# Nanobody variants against a DUF424 protein

A phenylalanine on a strand near the target's C-terminus stood out in the starting complex, with side chains from all three CDRs and the framework gathered around it. The target was a DUF424 domain-containing protein from Methanosarcinaceae, and the binder a 124-residue nanobody. All structures and binding effects were computed, not measured.

Target sequence: MYLKIYKNGGHVLVAACDKEVLGKALKHGNSVVEINEAFYGEELASEEELQKALEEATTANLFGEKTIKCAIKCGLIDPDSVIVIDCVPHAQAFRV

Starting nanobody: QVQLQESGGGLVQAGGSLRLSCTTSGFTSIFSINSWFRQAPGEEREFVGAIYSLGGNTDYADSVKGRFTISRDNAKNTFYLQMNSLKTEDTAVYYCAKLVIGQVGSSGGFEYYWGQGTQVTVSS

In silico complex, binder last:
């Protein structure tokens, strides 16, 4: 999985996606969602690294089945909040 | 340059309803979380609720669940807070906020942007 962590003040954003979705342009209504390297990063991470990052995250932006299964397992994402964009699962989380 | 502007605040009797609007401009990223916060005098700013940009999923503080609803109108660059069954403890300055990633000119790679606030007063 690709993983990039953003920190600003007390906020921690985790951006992660499955390896095979990076670089795709996904249709969402009349818009296009680009899974770009600038946002999701260029470095591969293990499930263990992703789980550690998600445990400290105040928000998350996730694409892909493997990435989202990991987030569900660590309790960050409710399975019912997952949407599908152009055949790719997507979820966002905001933790108070 | 980015802007957020709240409107719709005012005085309302307990049990009443009020709708706040947040109009936004200058945002270029599609990855955002549109949020409402509030602050009563002498208290810390508290989260009220959020709506996510892509899926439209919402999240609410327990104190407002079932009474407050967040919605959006992307064509107007506006998101809303519908407040029903208002209580005197809902009295606060309400702030809209937008958490944005990849906004041009951002120094941190992501950032909260805040409106100026609008007063909501609920009388008994």
């Amino acid at each position: 999985m690709y993983l990039k962590i953003y920190k600003n003040g007390g906020h921690v954003l985790v951006a992660a996606c499955d390896k095979e979705v990076l670089g795709k342009a996904l249709k969402h209504g009349n818009s296009v969602v680009e899974i770009n390297e600038a946002f999701y990063g260029e470095e591969l991470a293990s499930e263990e690294e992703l789980q550690k990052a998600l445990e400290e995250a105040t928000t998350a932006n996730l694409f892909g089945e493997k990435t989202i299964k990991c987030a569900i397992k660590c309790g960050l994402i409710d399975p019912d909040s997952v949407i599908v964009i152009d055949c790719v699962p997507h979820a966002q989380a905001f933790r108070v | 340059q980015v802007q957020l502007q709240e409107s719709g605040g005012g005085l309302v009797q307990a049990g009443g309803s009020l709708r706040l609007s947040c109009t936004t401009s200058g945002f270029t990223s599609i990855f955002s979380i549109n949020s409402w916060f509030r602050q009563a005098p002498g208290e810390e700013r508290e989260f009220v609720g959020a709506i996510y940009s892509l899926g439209g999923n919402t999240d609410y503080a327990d104190s407002v669940k079932g009474r407050f609803t967040i919605s959006r109108d992307n064509a107007k660059n506006t998101f809303y807070l519908q407040m029903n069954s208002l209580k005197t403890e809902d009295t606060a300055v309400y702030y809209c906020a937008k958490l944005v990633i990849g906004q041009v000119g951002s120094s941190g790679g992501f950032e909260y942007y805040w409106g100026q606030g609008t007063q909501v007063t609920v009388s008994s």

Numbering is sequential along each chain and follows no antibody scheme, which makes that phenylalanine target F94. Each step was made on, and compared with, the working design, meaning the best variant up to that point.

## Step 1: E111T+Y112W

The predicted outcome of E111T+Y112W for engagement of the target was essentially no change. In CDR3, threonine gave up the glutamate's marginal contact with target N8, while tryptophan kept target F94 but lost H11. The larger ring had no apparent advantage, and the start remained the working design.

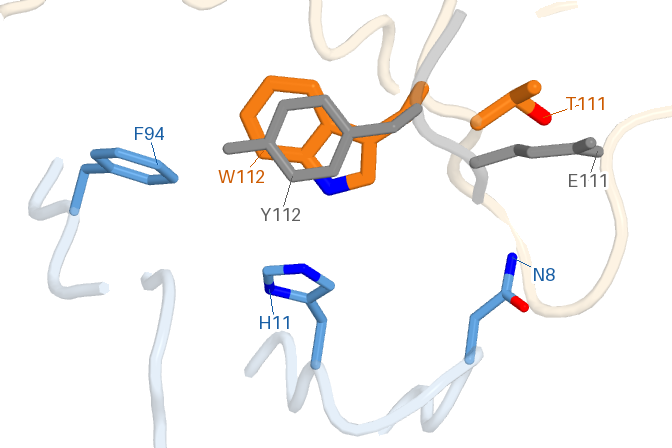
E111T+Y112W, with old side chains in gray, new ones in orange, and target N8, H11 and F94 in blue. The close-ups each come from a single predicted structure, whose polar contacts are dashed; a bond that most other predictions lack is treated as absent in the text.

## Step 2: G108Y+Y112F

Following G108Y+Y112F, predicted binding was greatly enhanced. The CDR3 glycine had only grazed target K7, whereas tyrosine lay against Y6, N36 and the helical A38 and F39. Binder F112 kept the contacts with target H11 and F94. The newly covered surface probably explained the gain, although the substitutions were not separated. Both were carried forward.

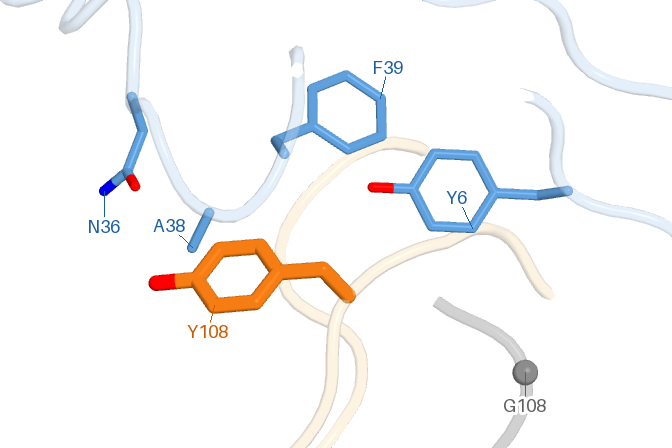
G108Y beside target Y6, N36, A38 and F39, with the old binder superposed on the new pose.

## Step 3: F31T+F110Q

F31T+F110Q was modelled as destabilizing for binding and was dropped. In CDR1, F31 had touched target V33, F63, H90 and Q92, and threonine scarcely reached V33. In CDR3, F110 had spanned target Y6, K7, N8, H11 and L13. Glutamine kept only L13, and its hydrogen bond to target T59 seemed poor compensation for the missing rings.

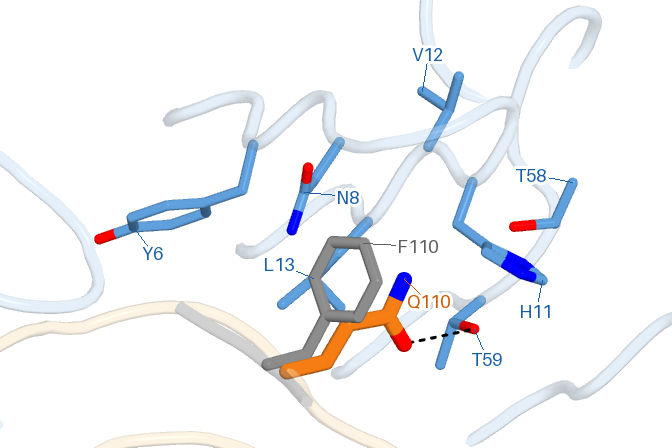
F110Q among target Y6, N8, H11, L13 and T59.

## Step 4: G55I+G109L

The computed outcome of G55I+G109L was a loss, and neither was kept. Isoleucine in CDR2 settled against target I83, but leucine in CDR3 lost the glycine's light contacts with target Y6, L13 and F39. The contacts did not clearly explain the result; one glycine may have allowed a favorable loop conformation.

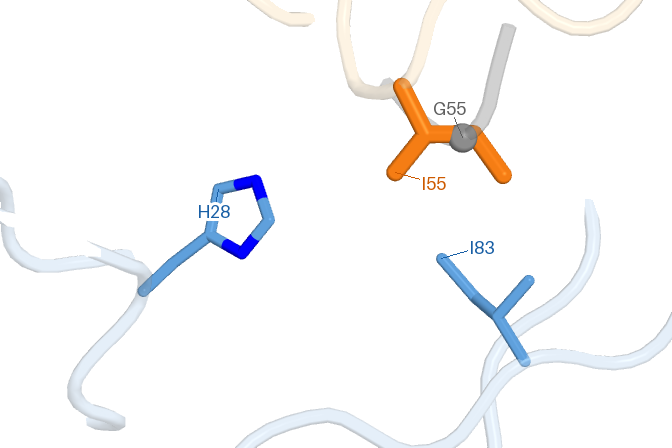
G55I near target H28 and I83.

## Step 5: G55S+S106P

After G55S+S106P, modelled binding was enhanced, and both joined the working design. Serine rested on target I83, which glycine had only brushed. Binder F31 gained contact with target N61 and a backbone hydrogen bond to Q92, while binder I101 left N61. Position 106 in CDR3 had no lasting target contact before or after, so any help from proline was presumably indirect, perhaps through stiffening the loop.

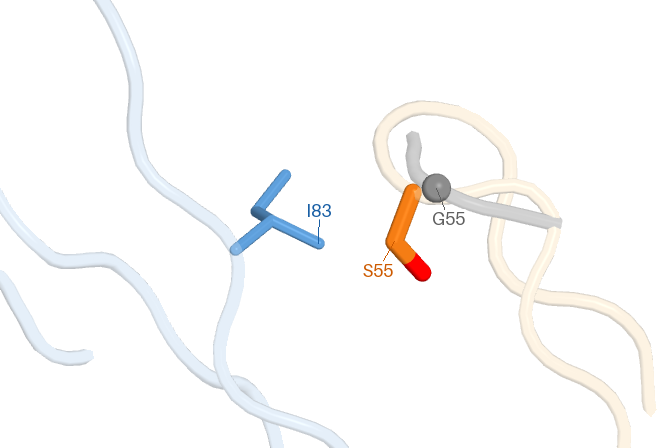
G55S beside target I83.

## Step 6: F31V+G102N

F31V+G102N was predicted to be about neutral and was not adopted. Valine kept only faint contact with target N61 and Q92, and CDR3 position 102 still just skimmed target F39. The ring at binder position 31 thus looked dispensable, though a new backbone hydrogen bond from binder L54 to target H28 may have compensated.

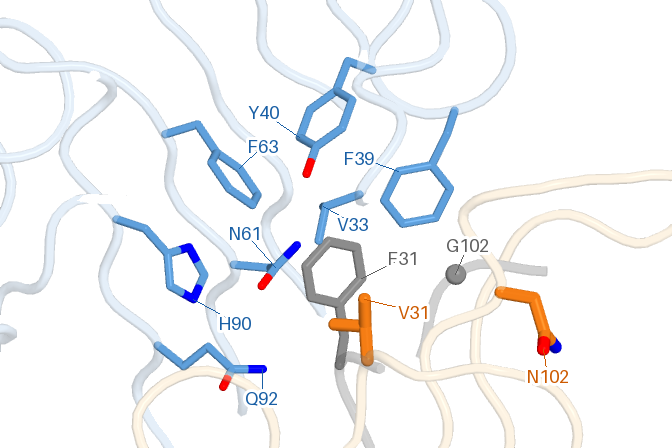
F31V+G102N with target V33, F39, N61, F63, H90 and Q92.

## Step 7: S35T+Y108N

For predicted engagement, S35T+Y108N brought a loss, so the working design stood. Threonine in CDR1 made firmer contact with target F94, but asparagine let go of target N36, A38 and F39. The short polar side chain was probably unable to cover that largely nonpolar patch.

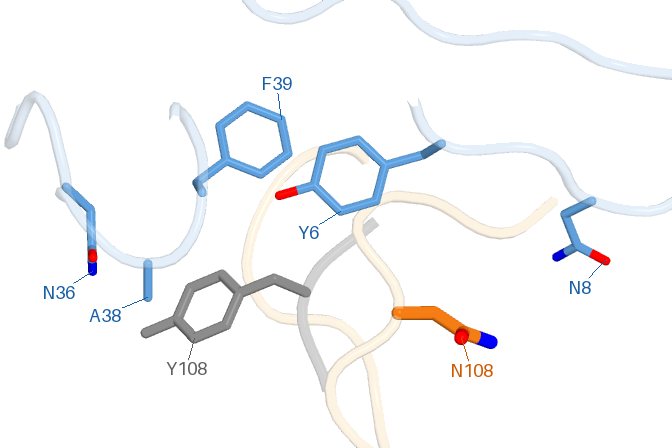
Y108N with target Y6, N8, N36, A38 and F39.

## Step 8: I33D

Following I33D, computed binding was sharply reduced. The CDR1 isoleucine had leaned on target F94. Aspartate hydrogen-bonded to target Q92 instead, and binder F31 lost its own bond to that residue. The likely cost was removing hydrocarbon from beside the aromatic ring and partly burying a charge. Isoleucine stayed.

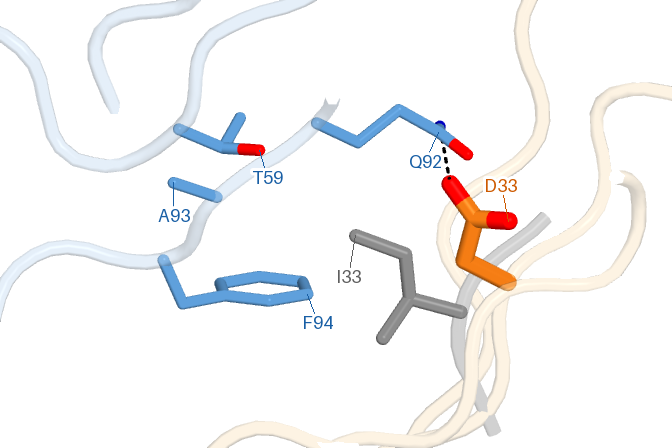
I33D beside target T59, Q92, A93 and F94.

## Step 9: F31K+Y108M

The predicted verdict on F31K+Y108M was strongly destabilizing, and the pair was discarded. Lysine left the site around target N61 and Q92 for a hydrogen bond to the E34 backbone. Methionine held target A38 and F39 but lost N36. A long, charged residue may have fitted poorly at position 31, though it was not tested alone.

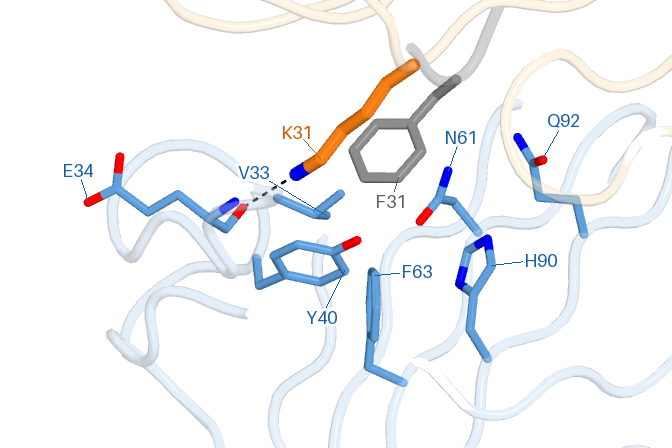
F31K among target V33, E34, N61, F63, H90 and Q92.

## Step 10: Y52K+Y108L

The modelled outcome of Y52K+Y108L was a loss, and neither was retained. In CDR2, Y52 had lain along target Q92, A93 and F94 and hydrogen-bonded to the F94 backbone, whereas lysine engaged only Q92. Leucine kept target A38 and F39 without N36. Either substitution could have contributed.

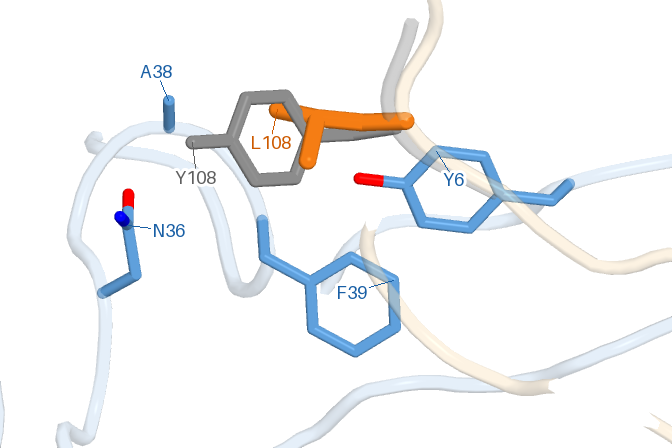
Y108L with target Y6, N36, A38 and F39.

## Step 11: Y108I

With Y108I, predicted binding was essentially unaltered, so tyrosine stayed. Isoleucine lost the hydrogen bond to target N36 but covered Y6, A38 and F39. This suggested that nonpolar coverage mattered more than that bond, and cast suspicion on the lysines in the previous two steps.

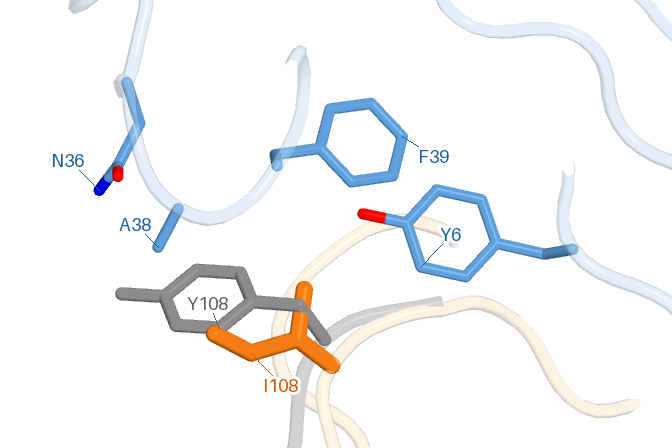
Y108I with target Y6, N36, A38 and F39.

## Step 12: L99K+F110R

L99K+F110R was computed to be strongly destabilizing and was set aside. In CDR3, lysine kept target T59 but lost F94, and arginine reduced the phenylalanine's broad footprint to a glancing contact with target N8. Binder Y108 also lost target N36 and A38. Flexible cations were apparently poor replacements for hydrophobic packing here.

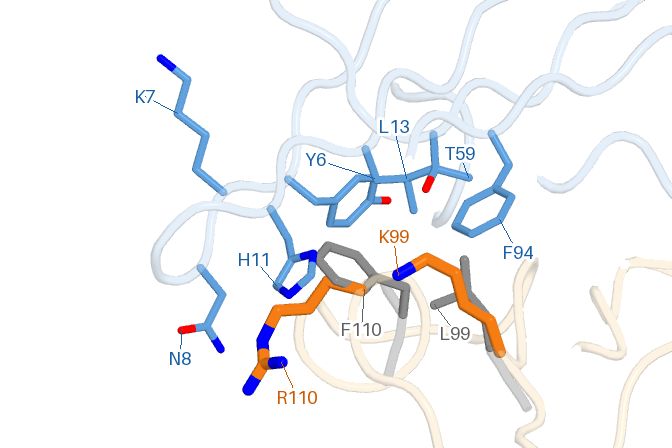
L99K+F110R with target Y6, K7, N8, H11, L13, T59 and F94.

## Step 13: F31N

The predicted outcome of F31N was an improvement, and it entered the working design. Asparagine exchanged the ring's packing for hydrogen bonds to target N61 and Q92. Binder I30 also gained target S31, I101 regained N61, and L54 made a backbone hydrogen bond to target H28. A compact amide probably complemented the target's amides in a way that threonine, valine and lysine had not.

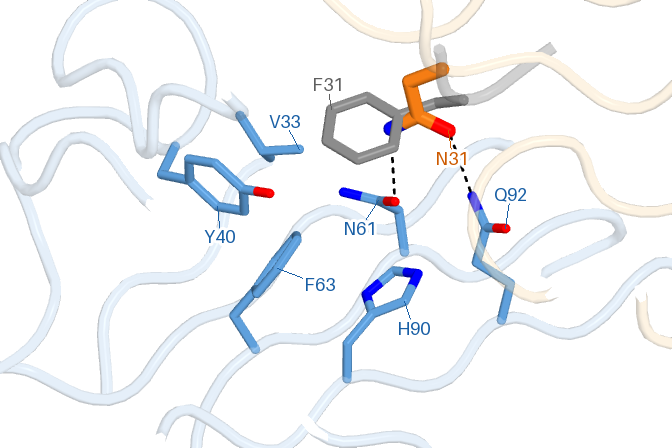
F31N among target V33, Y40, N61, F63, H90 and Q92.

## Step 14: Y52R+N57S

Following Y52R+N57S, modelled binding was reduced, and neither was kept. Arginine hydrogen-bonded to the target Q92 backbone without reproducing tyrosine's packing along the strand. Serine, also in CDR2, lost the bond to the target S81 backbone, perhaps because it was too short.

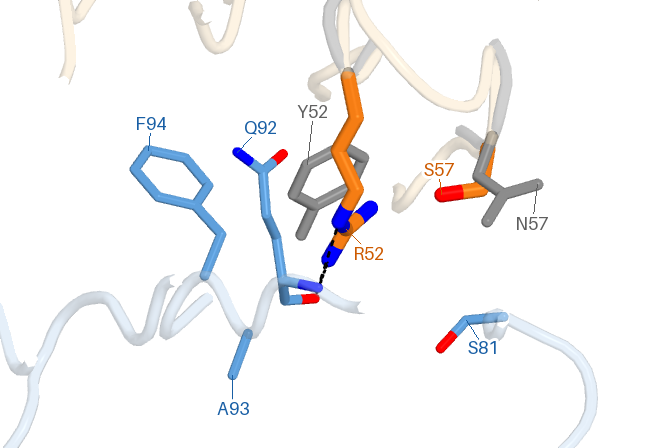
Y52R+N57S with target S81, Q92, A93 and F94.

## Step 15: Y52S+L54I

Y52S+L54I was predicted to be strongly destabilizing and was dropped. Serine offered only a hydrogen bond to target Q92, while isoleucine preserved the backbone bond to target H28 and packed there instead of on H90. Binder F37, F47 and L99 all lost target F94, suggesting that the tyrosine had helped to organize that cluster.

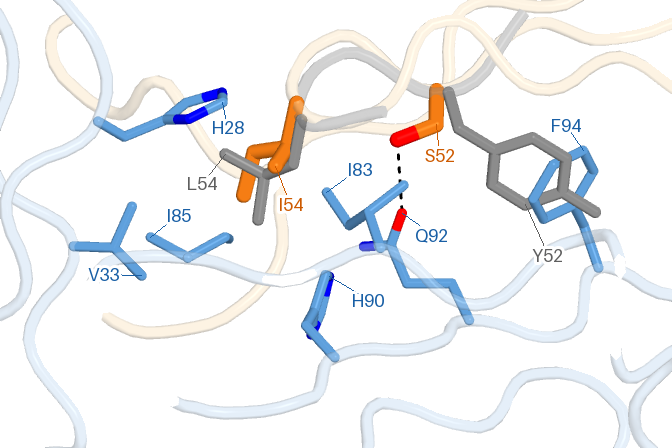
Y52S+L54I with target H28, H90, Q92 and F94.

## Step 16: Y52D+G109L

The computed outcome of Y52D+G109L was a large loss, leaving the working design unchanged. Aspartate engaged only target Q92, and binder F37 and L99 came away from F94. Leucine hardly reached target F39, which binder Y108 lost. Both nonpolar patches seemed disturbed, though the cost could not be divided between the substitutions.

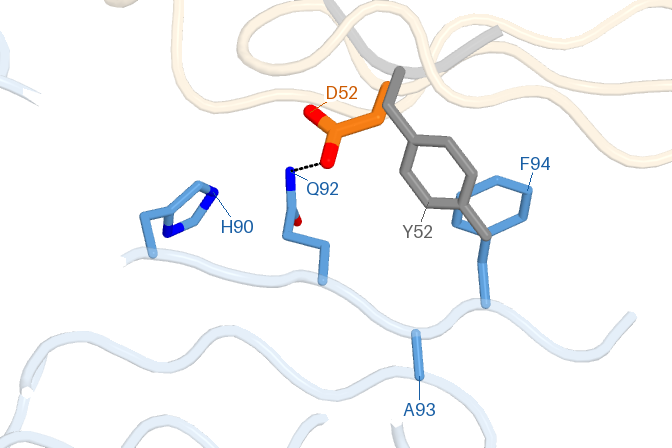
Y52D beside target H90, Q92, A93 and F94.

## The final design: F31N+G55S+S106P+G108Y+Y112F

The best design came from step 13. It was predicted to bind far better than the start, with a confidently modelled interface.

Final sequence: QVQLQESGGGLVQAGGSLRLSCTTSGFTSINSINSWFRQAPGEEREFVGAIYSLSGNTDYADSVKGRFTISRDNAKNTFYLQMNSLKTEDTAVYYCAKLVIGQVGPSYGFEFYWGQGTQVTVSS

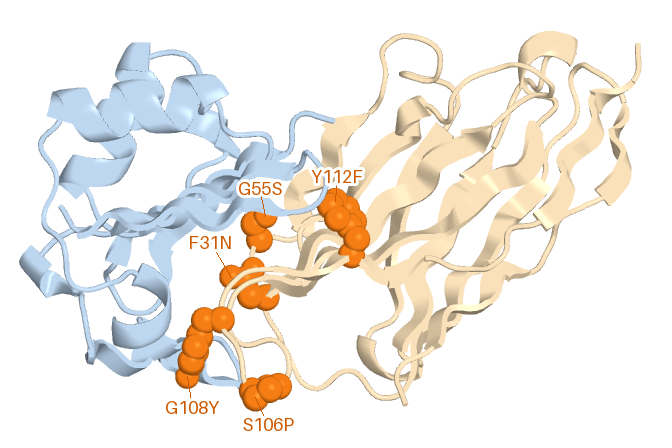
The final complex, with the target in pale blue, the binder in pale orange, and side chains that differ from the start as orange spheres.

## What the target wanted

The predictions favored a hydrophobic enclosure for target F94, built from binder I33, F37, F47, A50, L99 and F112, with Y52 supplying both a ring and a hydrogen bond to the target backbone. In CDR3 they favored phenylalanine at 110, across target Y6, H11 and L13, and tyrosine or isoleucine at 108, over target A38 and F39. Polar residues suited particular places: asparagine at binder 31, facing target N61 and Q92, and serine at 55, tested only alongside proline at 106.

They disfavored aspartate at binder 33 most directly. Paired substitutions also argued against charges at 31, 52, 99 and 110, removing the rings at 52 or 110, asparagine at 108, and leucine in place of G109. Around target F94, a new hydrogen bond never made up for lost packing in these models.